The target is an HTH dtxR-type domain-containing protein from the Terrabacteria group.

Target sequence: MTSSELNYLIKLDLLRKDNEIVRMTMLAKEAGVSKPSMLQALEKFEKMNILKKDDKNILFTEEGKKMFDDYKLLVDYIANHFIAHCHTKVEQALDDAINAVCAVSDECRNGLTNFIKQMVRK

Starting minibinder sequence: DKLVEKRAKKIAKELELSDKDYEALLKVLAKLKEIAQAGGENAEEEEQKVYEEFAKIFAKAPLSKQAEFRENNGLYEILELAKEFQ

A model of the two together, with the target as the first chain:
Amino acid sequence: MTSSELNYLIKLDLLRKDNEIVRMTMLAKEAGVSKPSMLQALEKFEKMNILKKDDKNILFTEEGKKMFDDYKLLVDYIANHFIAHCHTKVEQALDDAINAVCAVSDECRNGLTNFIKQMVRK
Amino acid sequence: DKLVEKRAKKIAKELELSDKDYEALLKVLAKLKEIAQAGGENAEEEEQKVYEEFAKIFAKAPLSKQAEFRENNGLYEILELAKEFQ
């Protein structure tokens, strides 16, 4: 998953908290990208079973939400430490955390996620 | 200030902060309110220092409570609180 793609999913998650219906045009506007670019990303997410459409309403699948929550846990954890210890501005800390999570290997990301999940359960 | 105290108690309860960390949180939120109401040319820089102190307090909470807080309140609840103080 690219950092842009993860950002689109984060924006979708935010929009869904405040809206019963989230259309592609709303998501494209929130993400600051063209409609064709967002359409291409949504087709990829559907093919990967991350997102689904109910009419024009964009939704997470159960599998997609589970995967997204793991990414979000990592992003949130890392961003907070960037703010606290690296003196990174809040918006920059989020961007930097998204890039870091997407830049590491799948093995590293999965290991970090499992480590944090085990610490959260304690 | 009643609003600052109300919000600090809510956050401290949700994060299960120690009494010492609750007192630090009170100071952080009081400063945030002062900056939000005063504004000024240095407001952005002063707010950043408040956000750094909040992040340090947040990191001291049990990891399970950090995760619950983020799930219930979003990533940056303190930014929403800054708007409330204006």

All complexes here are modelled, and the binding outcomes drawn from them are predictions, not measurements.

The first candidate makes two substitutions in the starting design, which serves as the template: A55→S and K56→Q, both in helix 3. A55 rests against target I83 and A84 and has a backbone hydrogen bond to target N80, while K56 touches target A84. The predicted verdict is strongly detrimental. No reliable binding pose emerges, so the new contacts are unknown, though serine may be too polar for this nonpolar patch.

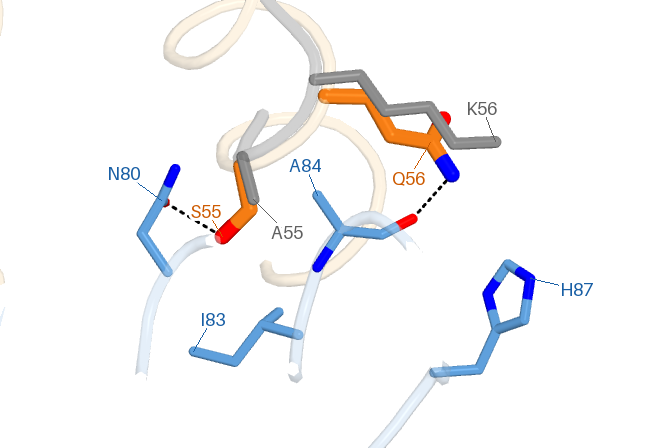
A55→S and K56→Q beside target N80, I83, A84 and H87, with old side chains gray, new ones orange and target residues blue. In every panel, a dashed line is a polar contact in that particular model; a bond that most other predictions lack is treated as absent in the text.

Q48→L, Y51→A and E52→R alter the preceding turns of helix 3. Q48 hydrogen-bonds to the backbone of target T88 and leans on its neighbor K89, Y51 covers target V90, and E52 lies against target I83 and H87, hydrogen-bonding to the histidine. The candidate's predicted affinity sinks far below the template's. Its placement is uncertain, but replacing polar partners while removing an aromatic ring plausibly undermines this stretch.

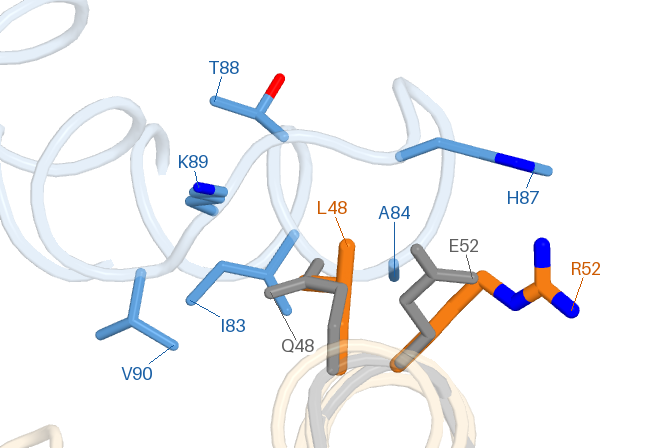
Q48→L and E52→R near target I83, H87, T88 and K89.

Y51→K and E52→Q replace the ring on target V90 and the acid at target H87, leaving binder Q48 alone. Per the model, the pair severely impairs recognition of the target. There is no dependable pose to inspect. Lysine may be a poor cover for valine, or glutamate's charge may matter to the histidine.

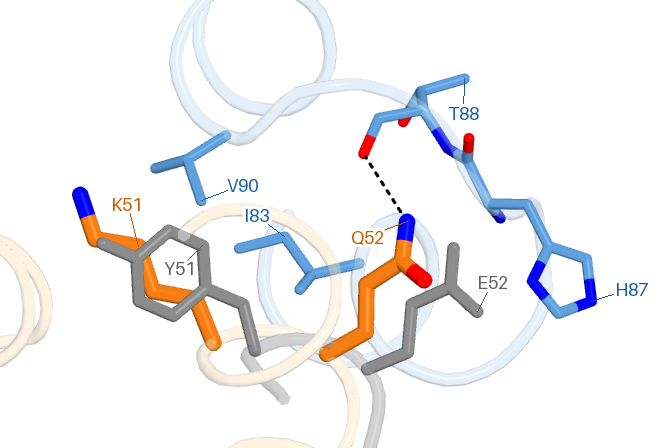
Y51→K and E52→Q with target I83, H87, T88 and V90.

The next candidate combines Y51→E, E52→L and K56→E, at positions touching target V90, I83, H87 and A84. The computed verdict is heavily unfavorable, and no clear pose results. Leucine cannot reproduce the side-chain hydrogen bond to target H87, and glutamate would bring charge next to a valine, so either could contribute.

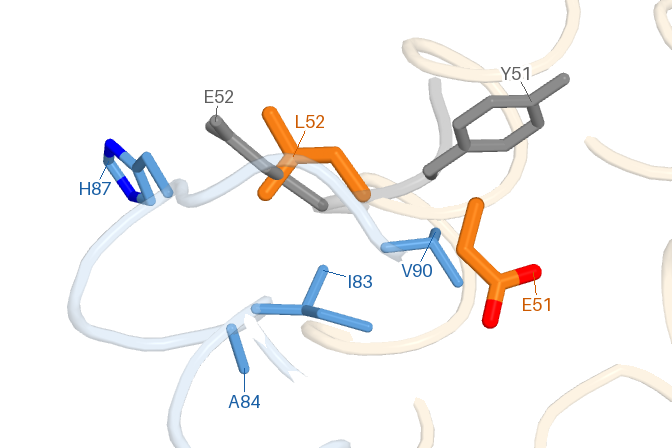
Y51→E and E52→L beside target I83, A84, H87 and V90.

A55→M, R70→L and L75→P span three parts of the binder. A55 sits close against target I83 and A84, R70 in helix 4 grazes target D76 and N80, and L75 in the following loop meets target L94. Modelled affinity falls well short of the template's. With no trustworthy pose, crowding by methionine and distortion of the loop by proline remain only possibilities.

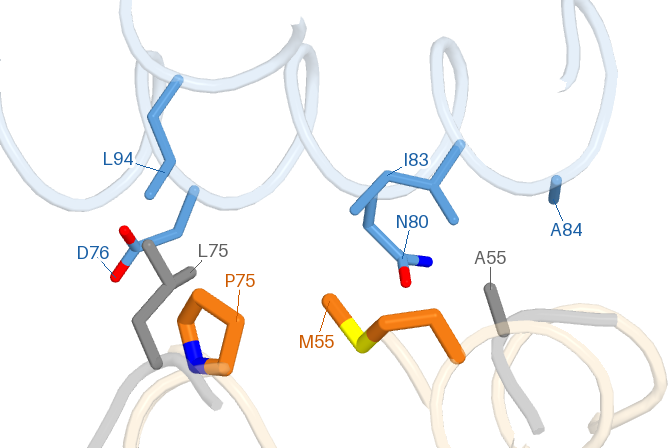
A55→M and L75→P among target D76, N80, I83, A84 and L94.

L63→G and S64→L change helix 4 residues that touch target V120, while Y76→R changes a loop residue resting on target V90. The model expects recognition to suffer greatly. The complex is poorly defined, perhaps because glycine removes hydrophobic surface and loosens the helix while arginine places charge by a nonpolar side chain.

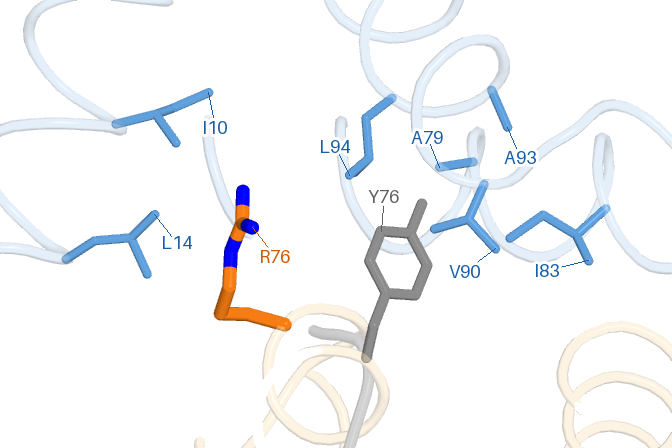
Y76→R with target residues including L14, I83, V90 and L94.

F58→Y, S64→R and Y76→W come next. F58 in helix 3 only brushes target N80, and S64 and Y76 contact target V120 and V90 respectively. The prediction is a large loss, with no settled pose. Keeping both rings aromatic is not enough here, although the arginine could equally be responsible.

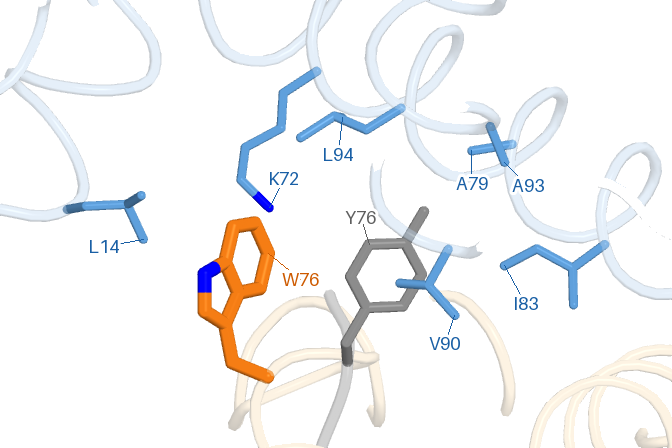
Y76→W, laid onto the template's pose, near target L14, I83, V90 and L94.

E52→M replaces the hydrogen-bond partner of target H87, and L75→Q replaces the leucine on target L94. This candidate's expected affinity drops below the template's. Its pose is unreliable, but each substitution reverses the local chemistry, making a polar contact nonpolar or the opposite, which may account for the decline.

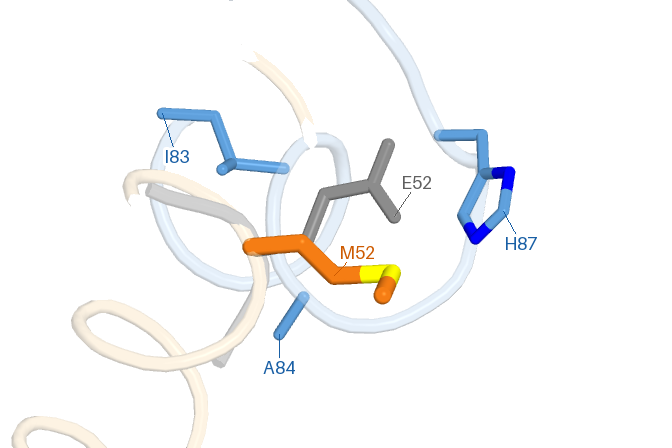
E52→M beside target I83, A84 and H87.

Q48→E and L75→N alter the contacts with target T88 and K89 and with target L94. In the model, they sharply weaken recognition and leave the binder without a convincing placement. Glutamate might pair with target K89 but lacks glutamine's hydrogen-bond donor, and asparagine presumably offers little to a leucine.

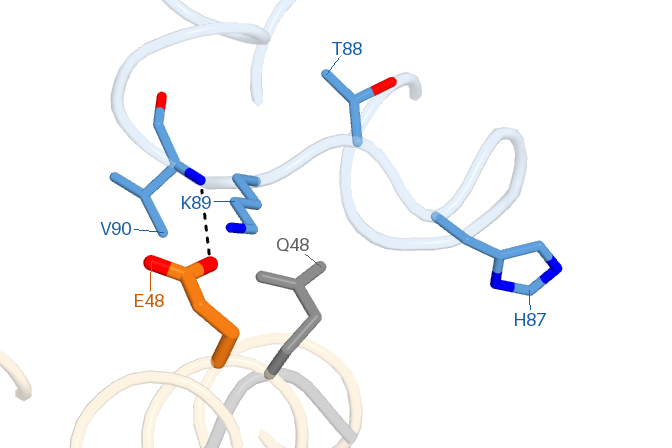
Q48→E next to target H87, T88, K89 and V90.

Q48→S, L63→G and Y76→F trim side chains that reach target T88, V120 and V90 respectively. The computed verdict is strongly negative. No firm pose is available to explain it. Serine may be too short to reach the target backbone, and the subtle loss of tyrosine's hydroxyl cannot be judged alongside two larger changes.

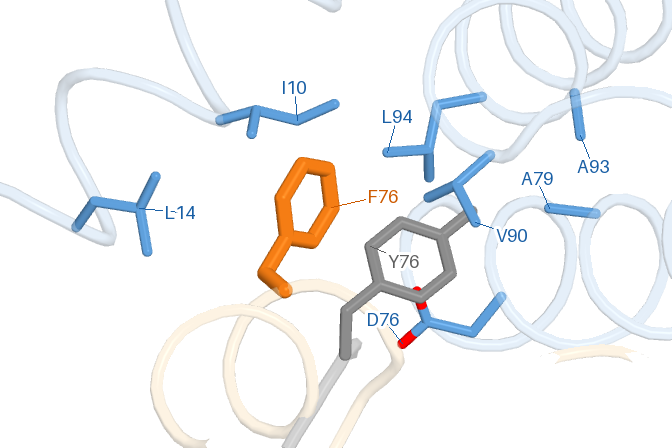
Y76→F with target residues including L14, A79, V90 and L94.

E52→W, L63→Q and Y76→G change the residues lying on target I83 and H87, on target V120, and on target V90. Predicted affinity ends up far beneath the template's. The binding geometry is unresolved, and tryptophan's added bulk apparently cannot make up for an acid, a leucine and a tyrosine.

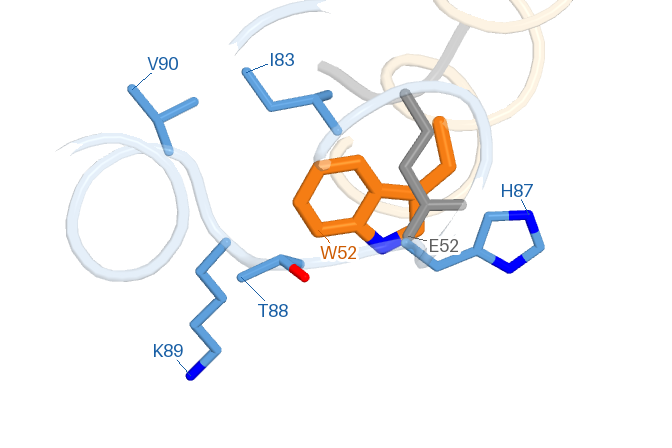
E52→W near target I83, H87, T88, K89 and V90.

Q48→N shortens the amide that bonds to the backbone of target T88, and R70→L removes the arginine skimming target D76 and N80. Per the model, recognition is impaired. Without a credible pose, it can only be inferred that glutamine's reach or arginine's polar tip is useful.

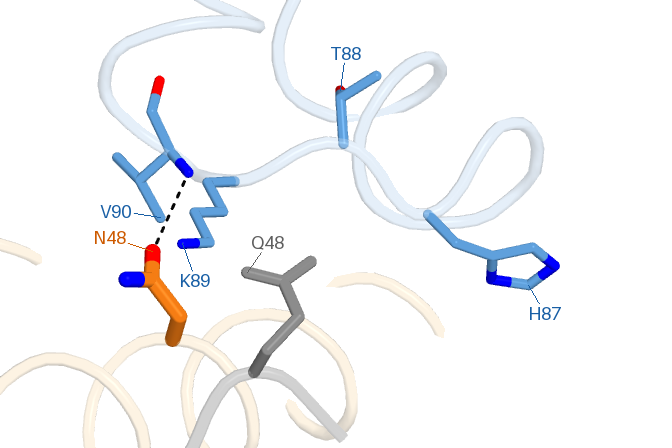
Q48→N beside target H87, T88, K89 and V90.

A59→I and L75→F enlarge two nonpolar residues. A59 in helix 3 scarcely reaches target N80 and H81, and L75 touches target L94. The predicted verdict is strongly beneficial, and this candidate becomes the template. F75 spreads across target A79, I83, V90 and L94, while I59 meets target N80, H81 and H85. Binder Y76 gains contact with target E91, and binder A55 loses its backbone hydrogen bond to target N80. The ring probably fills the hydrophobic patch better than leucine, though the gain belongs to the pair.

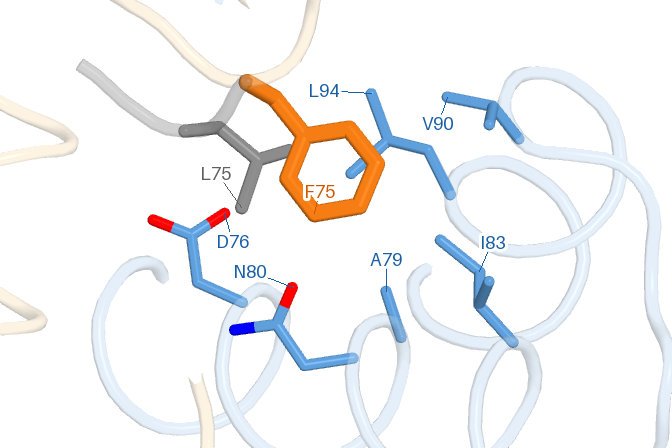
L75→F among target D76, A79, N80, I83, V90 and L94.

On this template, F58→K, F75→L and L79→W change the ring now lying on target N80, the ring on the hydrophobic patch, and a helix 5 leucine touching target V90. Modelled affinity plunges, and the pose shifts. K58 forms a salt bridge with target D76, and W79 reaches target E91 and L94. L75 makes a backbone hydrogen bond to target D76 but covers only I83 and L94 of the patch. Binder R70 and E71 lose hydrogen bonds to target N80 and K17 respectively. The new contacts seem a poor exchange for those bonds and the broader coverage.

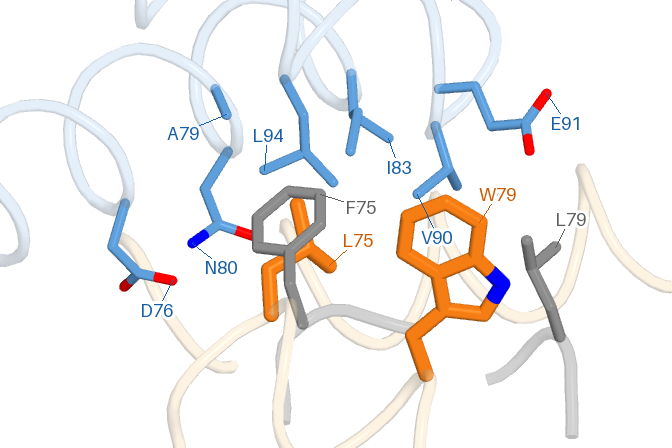
F75→L and L79→W with target residues including D76, I83, V90, E91 and L94.

E52→M and F58→M put methionine in place of the acid on target I83 and H87 and the ring on target N80. The model predicts poorer recognition. M58 still touches target N80, and M52 lies against target A84 and H87 without a hydrogen bond. Binder S64 gains target V120, but binder Y76 and L79 let go of target L94 and V90. The missing hydrogen bond is a plausible cause.

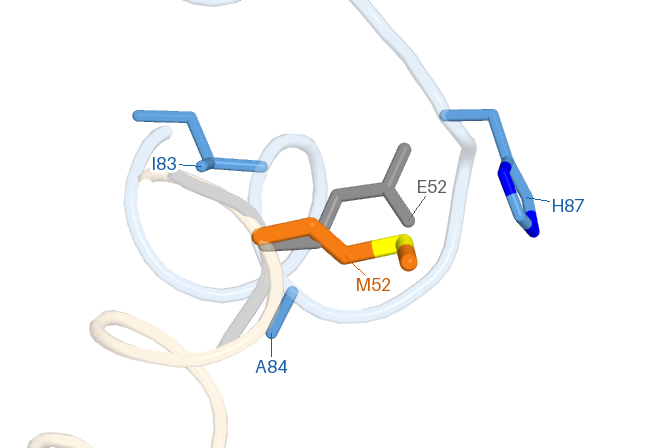
E52→M against target I83, A84 and H87.

Another candidate pairs E52→M, again at target I83 and H87, with E16→D, in a binder loop that has no persistent target contact. The computed verdict is severely detrimental. M52 touches only target H87, and D16 stays off the interface. Binder Y76 and L79 lose the same contacts as before, despite added packing elsewhere. This again suggests that position 52 prefers glutamate, but the contacts do not explain why the loss is larger.

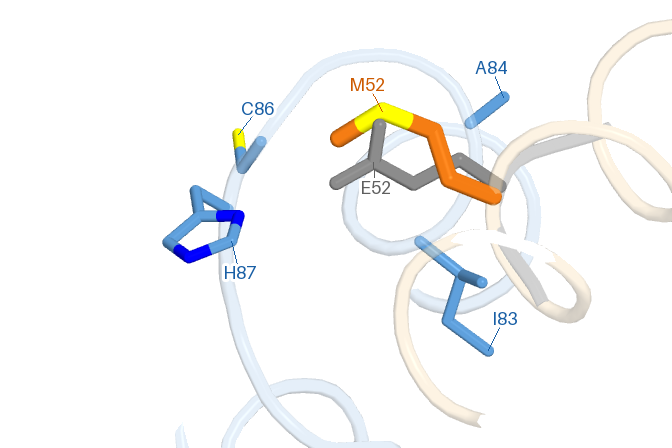
E52→M with target I83, A84, C86 and H87.

I59→A, E71→D and L79→A all shorten side chains. I59 contacts target N80, H81 and H85, and L79 touches target V90. E71 in helix 4 has a salt bridge and a backbone hydrogen bond to target K17, near the like charge of target D13. Predicted affinity rises above the template's, and all three substitutions are carried forward. D71 keeps the same interactions, A59 just brushes target N80, and A79 has no lasting contact. Binder Y76 loses target L94, but binder A55 regains its backbone hydrogen bond to target N80. Alanine at 59 may let helix 3 seat better, although no substitution is tested alone.

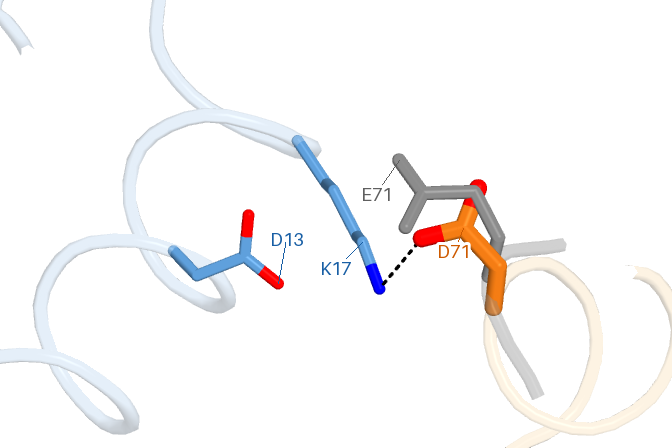
E71→D beside target D13 and K17.

A55→R, K56→R and A59→I add bulk where helix 3 of the new template faces target N80, I83 and A84. Per the model, recognition declines. R55 hydrogen-bonds to target N80, R56 bonds to the backbone of target A84, I59 recovers its earlier contacts, and binder D71 gains a salt bridge with target K72. However, binder F75 loses target D76 and L94, suggesting that bulk on the helix compromises the loop's fit.

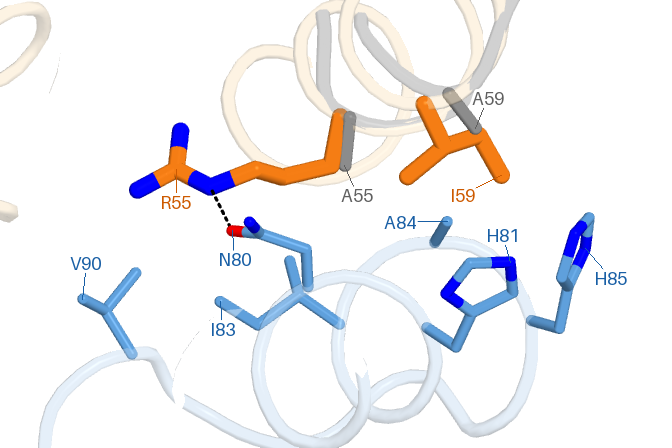
A55→R and A59→I near target N80, H81, I83, A84 and H85.

Q48→H replaces the glutamine at target T88 and K89, and A67→I enlarges a helix 4 residue that hardly reaches target L73. The predicted verdict is detrimental. I67 now rests on target L73, while H48 bonds to the backbone of target H87 instead of T88, and binder E52 loses target I83. Histidine may nudge helix 3 out of position, though the isoleucine could also contribute.

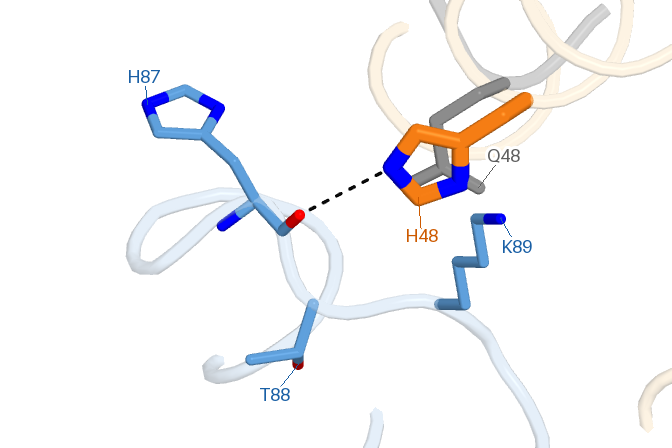
Q48→H beside target H87, T88, K89 and V90.

The best design overall carries E71→D, L75→F and L79→A, with position 59 back at its original alanine. It is predicted to bind far better than the starting design, and its interface is modelled with confidence.

Final sequence: DKLVEKRAKKIAKELELSDKDYEALLKVLAKLKEIAQAGGENAEEEEQKVYEEFAKIFAKAPLSKQAEFRDNNGFYEIAELAKEFQ

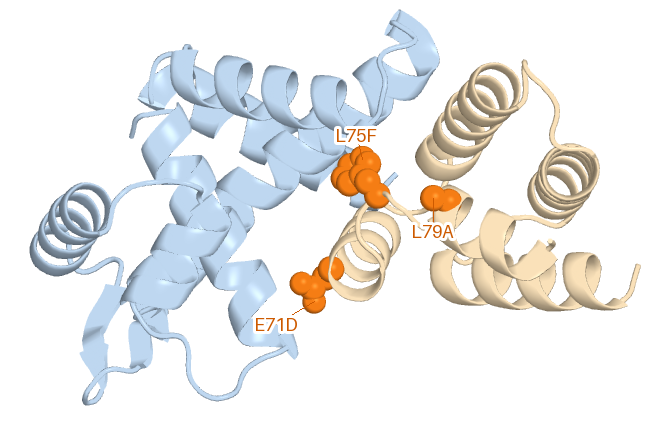
The final complex, with the target pale blue, the binder pale orange and the side chains that differ from the start as orange spheres.

Against this target, the predictions favor phenylalanine at binder position 75, covering target A79, I83, V90 and L94, with binder Y51 and Y76 also on target V90. Around that hydrophobic center they favor polar side chains of suitable reach: glutamine at 48 for the backbone of target T88, glutamate at 52 for target H87, arginine at 70 for target N80, and an acid at 71 for target K17. Binder F58 on target N80, K56 on target A84, and L63 on target L73, I116 and V120 complete the interface.

The predictions also favor keeping binder positions 55, 59 and 79 small. They disfavor candidates with a polar residue or proline at 75, a replacement at 48, 51, 52 or 76, or glycine or glutamine at 63. Extra contacts appear not to pay when the fit at position 75 suffers. Because every candidate combines substitutions, each of these preferences is an inference from grouped changes.